# Pairing a minibinder with a leucine-rich repeat protein

An exposed protein edge poses a double chemical problem: its backbone needs hydrogen-bond partners, and its greasy side chains need cover from water. Here the edge belongs to leucine-rich repeat-containing protein 57 from Mytilus galloprovincialis, and the partner is a 63-residue minibinder. Every structure, and every gain, loss or tie described below, is a computational estimate rather than a measurement.

Target sequence: MKINYMAATANRIYFLKSLILNNNKLESLPAEIGNLKKLETLSLENNHITSVPSSLCNLTNLRTVNLSGNHIKVFPADLSKLRQLDALNLSRNGITTIPESVSSCQAIEINLNQNQVSVLPESVAKCPRLKVLRLEENCLEISAFTPQIMKHSQIALLAIEGNVFDFKQFNNLDGYEEYMERFTATKKKFN

Starting binder: MTEEEKKILEEIIEFFKENGVKPKIYIKNGGINITFDAPKVEAKELIDLLLMAEEKVKEKLKL

Predicted complex (target, then binder):
Amino acid sequence: MKINYMAATANRIYFLKSLILNNNKLESLPAEIGNLKKLETLSLENNHITSVPSSLCNLTNLRTVNLSGNHIKVFPADLSKLRQLDALNLSRNGITTIPESVSSCQAIEINLNQNQVSVLPESVAKCPRLKVLRLEENCLEISAFTPQIMKHSQIALLAIEGNVFDFKQFNNLDGYEEYMERFTATKKKFN
Amino acid sequence: MTEEEKKILEEIIEFFKENGVKPKIYIKNGGINITFDAPKVEAKELIDLLLMAEEKVKEKLKL
């Protein structure tokens, strides 16, 4: 097989890498979306989606998935299979439960702001790359923030405003100082 | 952007126009990036068009 001259100049343009379908009226996605194999970014913000097809886990190059502002009630656990996922935005949905399988999720940031989460499974502390967990405006009580999460996770930013506790309770948690060391180190790095 | 890249983009844009949609398309980080704002086609038709466009790009680049 001969390499044509285009391979030297066009090797940067092969495939669809980003698909933005924000502000539409989509209720679901066809399973065929799993055939867009080079996709790195999928944004479906502000639709009417209730669930995503399992074929999304075939999109092994996905780095960013935005599903904010939809009608998702069940955490899409199949997205934990995405080995290159950096950011998962599930804000402004109706999610009540984070599954134990979240520990397999590769995301650096998970945004669950404005959901109905009341409990954090300890497996959240086992997420291999999770640095930012946004949980603002949920139904969390102070007991959700266990020593496993506070002391023994790598989470450096917990966005927690608007839950069922006051901030002084958070400051008095076992592991608050360990958490603040991670938070401060991250902030100092960006100065 | 190379002249060949511009040609490919023009072909993709024309393909979508012929099928009743007008996406915003640009090249960034060595890939094609497509945005649809309120397209007047159903999701399955849109995904089918995306797959057809990807196949056209593969044929053009002999991938």
């Amino acid at each position: 097989m001969k390499i044509n001259y285009m391979a030297a100049t066009a090797n940067r343009i092969y495939f669809l890498k980003s698909l933005i379908l924000n502000n539409n009226k989509l209720e679901s996605l066809p399973a065929e979306i799993g055939n867009l194999k080079k996709l790195e970014t999928l944004s479906l913000e502000n639709n009417h989606i209730t669930s995503v097809p399992s074929s999304l886990c075939n999109l092994t190059n996905l780095r960013t998935v935005n599903l904010s502002g939809n009608h998702i009630k069940v955490f899409p656990a199949d997205l934990s299979k995405l080995r290159q996922l950096d950011a998962l935005n599930l804000s402004r949905n109706g999610i009540t439960t984070i599954p134990e399988s979240v520990s397999s999720c590769q995301a650096i940031e998970i945004n669950l702001n404005q959901n109905q989460v009341s409990v954090l499974p300890e497996s959240v502390a086992k997420c291999p790359r999770l640095k930012v967990l946004r949980l603002e405006e949920n139904c969390l009580e102070i007991s959700a923030f266990t020593p496993q999460i506070m002391k023994h996770s790598q989470i450096a930013l917990l966005a927690i405003e608007g839950n069922v506790f006051d901030f002084k309770q958070f400051n008095n948690l076992d592991g608050y100082e360990e958490y603040m060391e991670r938070f401060t180190a991250t902030k100092k790095k960006f100065n | 952007m190379t002249e060949e890249e511009k040609k490919i983009l023009e072909e993709i844009i024309e393909f979508f126009k012929e099928n009743g949609v007008k996406p915003k398309i640009y090249i960034k980080n060595g890939g094609i990036n497509i945005t649809f704002d309120a397209p007047k086609v159903e999701a399955k038709e849109l995904i089918d068009l995306l797959l057809m466009a990807e196949e056209k790009v593969k044929e053009k680049l002999k991938l």

Initially, the binder's second strand pairs with the target backbone between F15 and I20, while its second helix covers nearby hydrophobic residues. Each candidate is compared with the parent sequence, the best design so far, and replaces it only by improving on it.

## I34R

When I34R is introduced into the parent sequence, predicted binding declines sharply. Binder I34 rests against target L16 and pairs its backbone with S18 and I20. The candidate cannot be reliably placed on the target, plausibly because arginine brings a long, charged chain into this greasy seam.

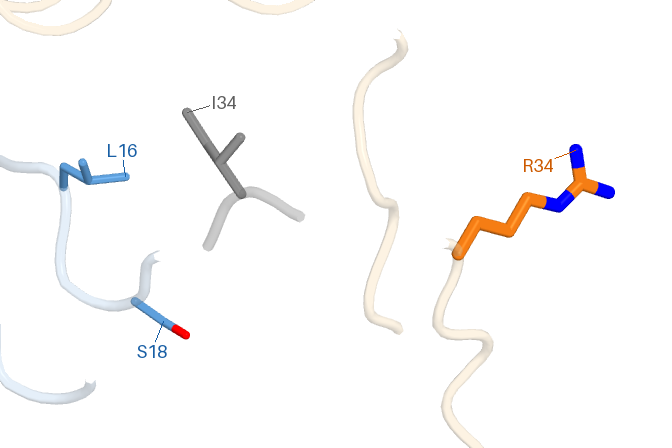
I34R, laid onto the earlier design's pose near target L16 and S18, with the old side chain gray, the new one orange and target residues blue. In every panel, a dashed line is a polar contact in that particular model; some don't hold up in repeat predictions, and the text doesn't count them.

## A38G

If A38G is made, the binder is expected to bind about equally well, so the parent stays. Glycine preserves this loop's backbone hydrogen bond to target N24, which needs no side chain. The pose shifts, bringing binder P39 against N24, without a net benefit.

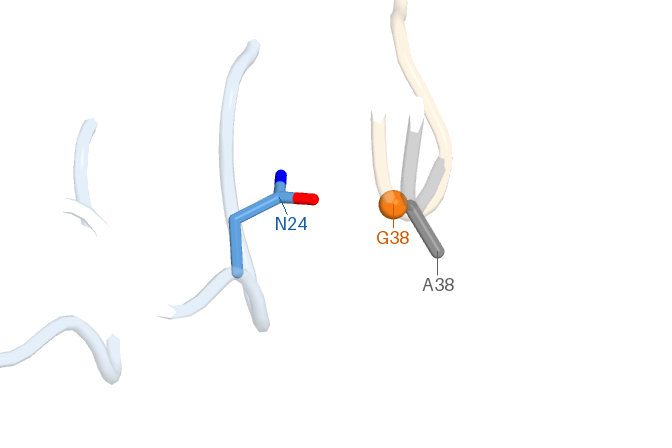
A38G beside target N24.

## G31Y

When you put G31Y into the binder, predicted affinity falls. Binder G31, on the pairing strand, only grazes target F15 and K17. With tyrosine the binding mode is uncertain; the ring may crowd the strand, or the backbone may need glycine's flexibility.

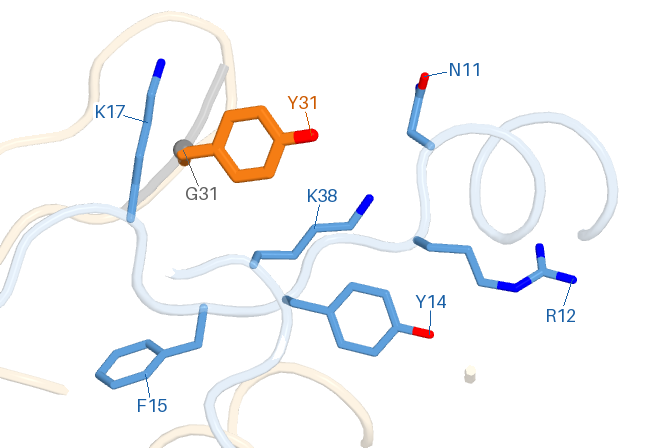
G31Y with target N11, R12, Y14, F15, K17 and K38.

## F36Q/K58R

Following F36Q/K58R, the modelled complex is less stable. In the parent, binder F36 covers target L19 and L21, and binder K58 leans on target F15. No dependable arrangement emerges for the candidate. Polar glutamine seems a poor cover for leucines, but either mutation could be responsible.

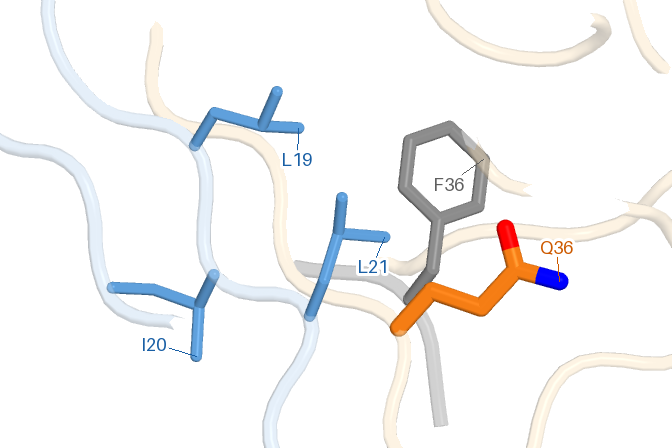
F36Q, laid onto the earlier design's pose near target L19, I20 and L21.

## L46F

When L46F enters the parent sequence, predicted binding weakens. Binder L46, on the second helix, just brushes target L21. The candidate has no trustworthy docked position, so contacts cannot explain the loss, though the rigid ring may fit poorly.

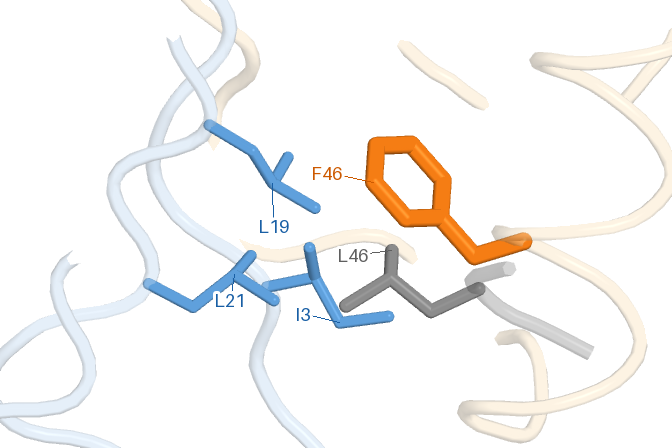
L46F with target I3, L19 and L21.

## A38N/L50I

If A38N/L50I is made, the binder is predicted to bind better, and this candidate becomes the parent. Binder N38 keeps the backbone bond to target N24. Binder I50, branched closer to its backbone than leucine, still touches target L19 but trades L16 for F15.

The pose shifts: binder I12 and I32 now lie against target F15, I32 pairs with target S18, and binder E54 loses its hydrogen bond to the target's L16 backbone. Better burial of F15 may explain the gain, although neither mutation is tested alone.

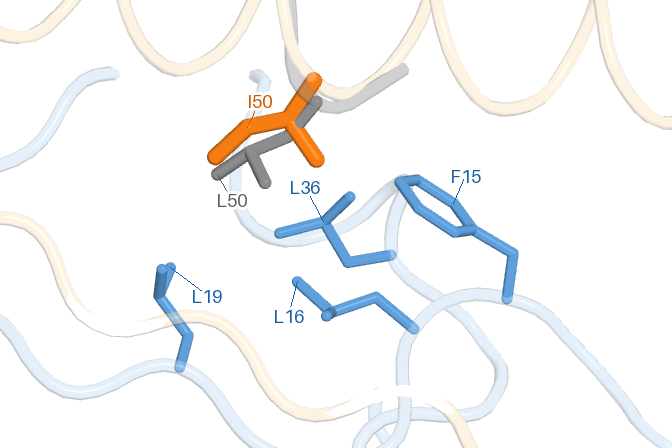
L50I with target F15, L16, L19 and L36.

## G31W/K40N

When you put G31W/K40N into the binder, predicted affinity drops steeply. Binder G31 skims target Y14 and K17, while binder K40 has no lasting target contact. The candidate's placement is unreliable. The tyrosine result casts suspicion on tryptophan, but this pair cannot settle the matter.

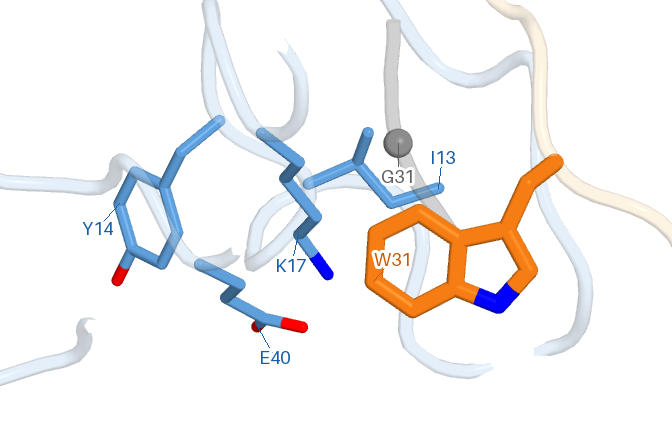
G31W, laid onto the earlier design's pose near target I13, Y14, K17 and E40.

## F36M/L61K

Following F36M/L61K, the computed complex loses stability. Binder M36 keeps the backbone bonds but gives up phenylalanine's contacts with target L19 and L21, and binder I32 unpairs from target S18. Binder K61, unlike the leucine before it, engages the target, touching N11 and bonding to the I13 backbone, while binder L46 reaches target L21. These additions apparently do not offset the losses.

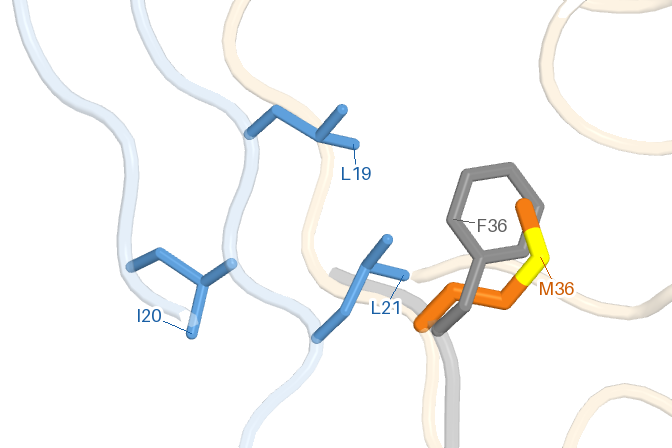
F36M with target L19, I20 and L21.

## E54Q

When E54Q is introduced, predicted binding improves greatly, and the mutation joins A38N/L50I in the parent. Binder Q54 still lies against target F15 and adds a hydrogen bond to the target's N35 backbone. Binder I8 also gains target I13, and binder I32 gains target Y14 and L16.

Glutamine has glutamate's reach, but it is neutral and can donate hydrogen bonds. It probably pays less to shed water beside F15 while also satisfying the target backbone.

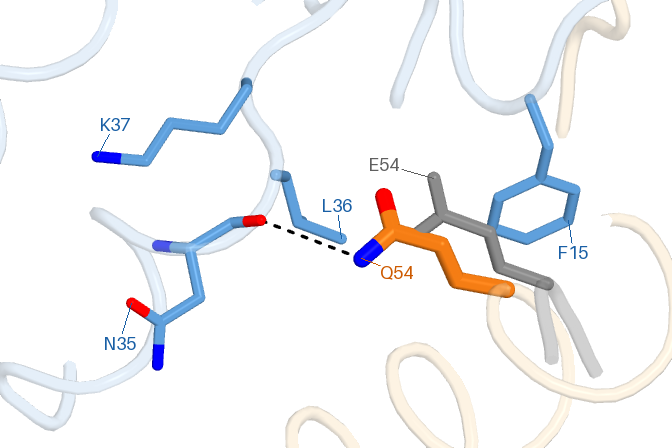
E54Q with target F15, N35, L36 and K37.

## G31W

If G31W is made alone, the binder is expected to bind much worse. Glycine has only glancing contact with target R12, Y14 and K17, and tryptophan leaves the binding mode unresolved. This mutation is therefore sufficient for a large predicted loss, perhaps through crowding or backbone strain.

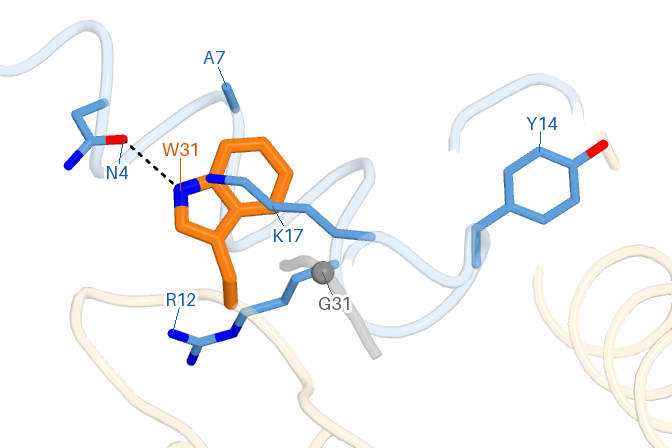
G31W with target N4, A7, R12, Y14 and K17.

## G31W/F36I

When you put G31W/F36I into the binder, predicted affinity falls a long way. Binder W31 now pairs with the target's R12 backbone and touches F15, K17 and K38, while binder I36 keeps target L21 but loses L19. Despite other new contacts, binder I12 and I50 leave target F15, and binder I32 unpairs from target S18. Tryptophan seems to find room at the expense of established interactions.

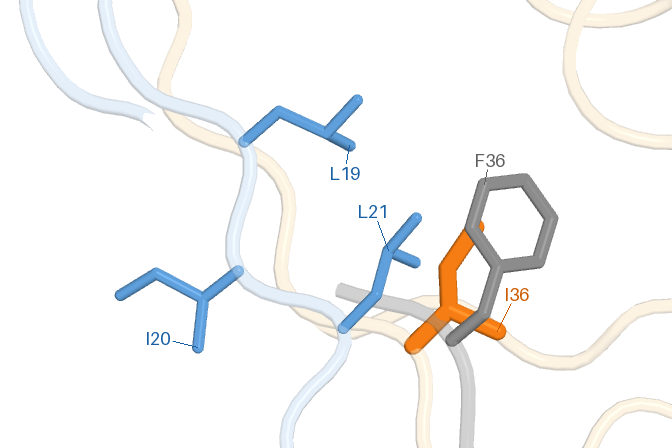
F36I with target L19, I20 and L21.

## L61A

Following L61A, the modelled complex is far less stable. In this parent, binder L61 covers target I13; alanine touches target A10 instead. Binder I8 also loses target I13, binder I32 loses target Y14, and Q54's bond to target N35 disappears. The longer side chain probably helps hold this end of the interface together.

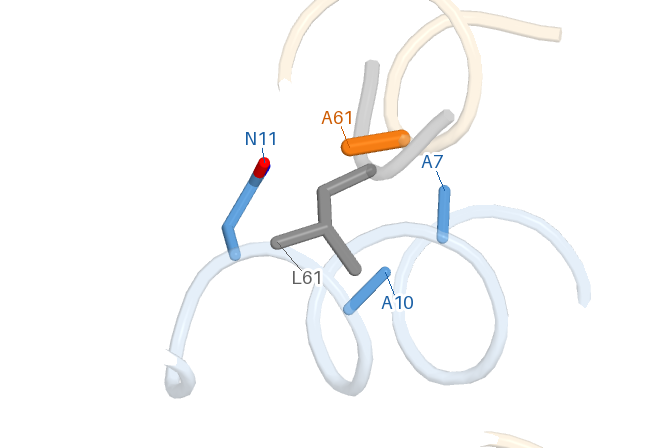
L61A near target A7, A10 and N11, with the old binder laid onto the new pose.

## E5L/Q54N

When E5L/Q54N is introduced, predicted binding declines steeply. Binder E5 touches target I13, whereas leucine makes no consistent contact. Binder N54, a methylene shorter than glutamine, only skims target Y14, F15 and L16 and misses the N35 backbone. The pose shifts, and binder G30 and I32 unpair from target Y14. Lost reach is a reasonable explanation, though E5L may contribute.

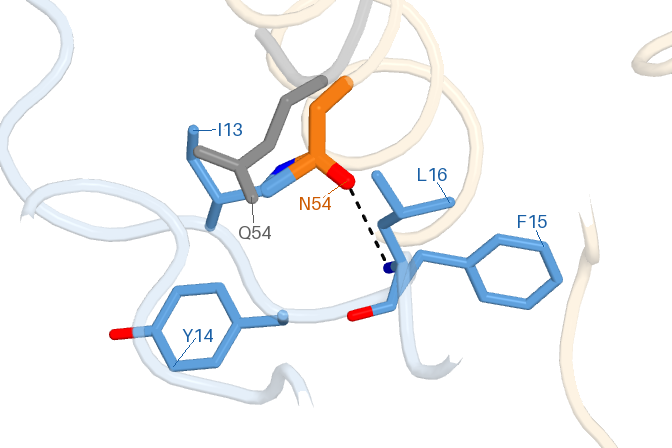
Q54N near target I13, Y14, F15 and L16, with the old binder laid onto the new pose.

## G31W/N38G

If G31W/N38G is made, the binder is predicted to bind far worse. Binder G38 preserves the bond to target N24, and W31 presses against target Y14, K17 and K38. However, binder I12 loses target F15, and binder I32 loses target Y14 and L16. The result resembles G31W alone, so N38G offers no evident rescue.

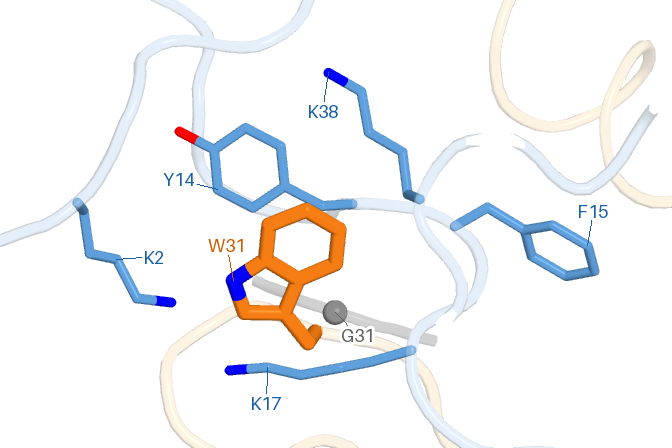
G31W with target K2, Y14, F15, K17 and K38.

## E5P

When you put E5P into the binder, predicted affinity falls markedly. Proline still touches target I13, but binder I8 loses that contact, and binder I32 slips off target Y14 and L16. Proline's constrained backbone may reshape the start of the first helix and unsettle the surrounding packing.

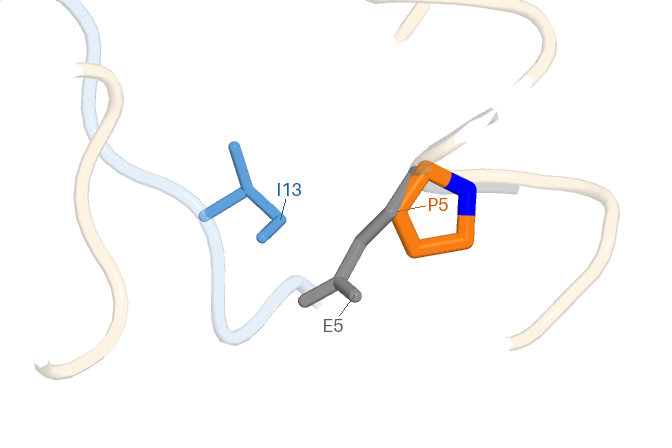
E5P beside target I13.

## E4Q/F36I

Following E4Q/F36I, the computed complex is much less stable. Binder Q4 loses glutamate's contact with target I13, and binder I36 again holds target L21 but not L19. Binder I34 picks up target L19, among other gains, but binder I8, I12 and G30 lose target I13, F15 and Y14, respectively. The effects of the two mutations cannot be separated.

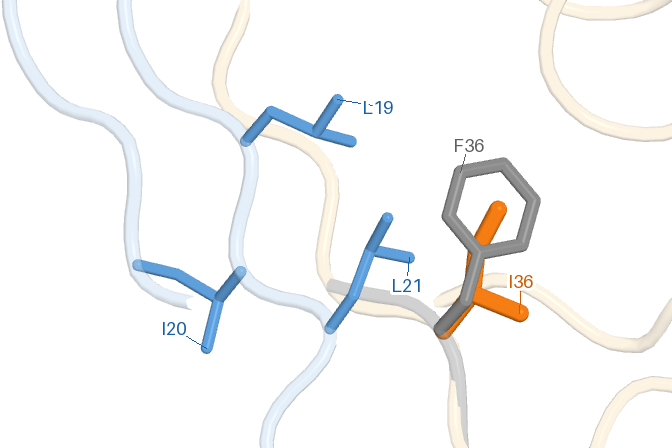
F36I with target L19, I20 and L21.

## What this target wants from a binder

The best design carries A38N/L50I/E54Q. It is predicted to bind far better than the start, with a confidently modelled interface.

Final binder: MTEEEKKILEEIIEFFKENGVKPKIYIKNGGINITFDNPKVEAKELIDLILMAQEKVKEKLKL

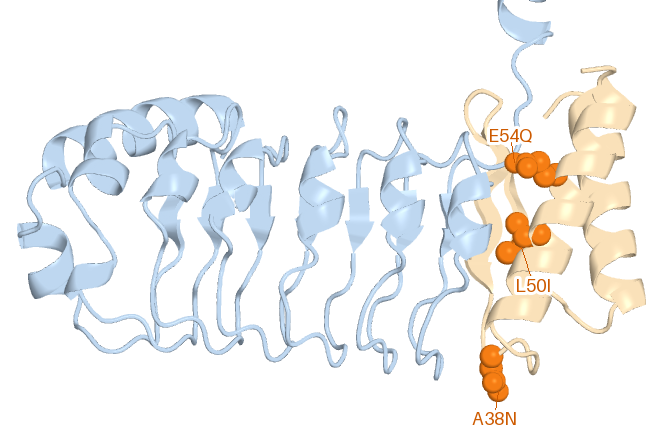
The final complex, with the target pale blue, the binder pale orange and side chains that differ from the start shown as orange spheres.

The predictions favor a strand paired along the target's edge from Y14 to I20, with hydrophobic cover alongside. On the binder, that means isoleucines at 32 and 34 over target F15 and L16, and phenylalanine at 36 spanning target L19 and L21, although substitutions at 36 appear only alongside other mutations. Position 38 bonds through its backbone and seems less particular.

On the binder's second helix, the models favor isoleucine at 50 and a long, neutral hydrogen-bond donor, glutamine, at 54, both against target F15. Binder L61 joins E4, E5 and I8 around target I13. Binder I47, L51 and K44, which forms a salt bridge with target E32, also line the interface but remain untested.

The predictions argue for keeping binder G31 and avoiding large aromatics there, as well as arginine at 34, phenylalanine at 46, alanine at 61 and proline at 5. Above all, they disfavor new contacts that come at the cost of strand pairing or the cover over target I13 and F15.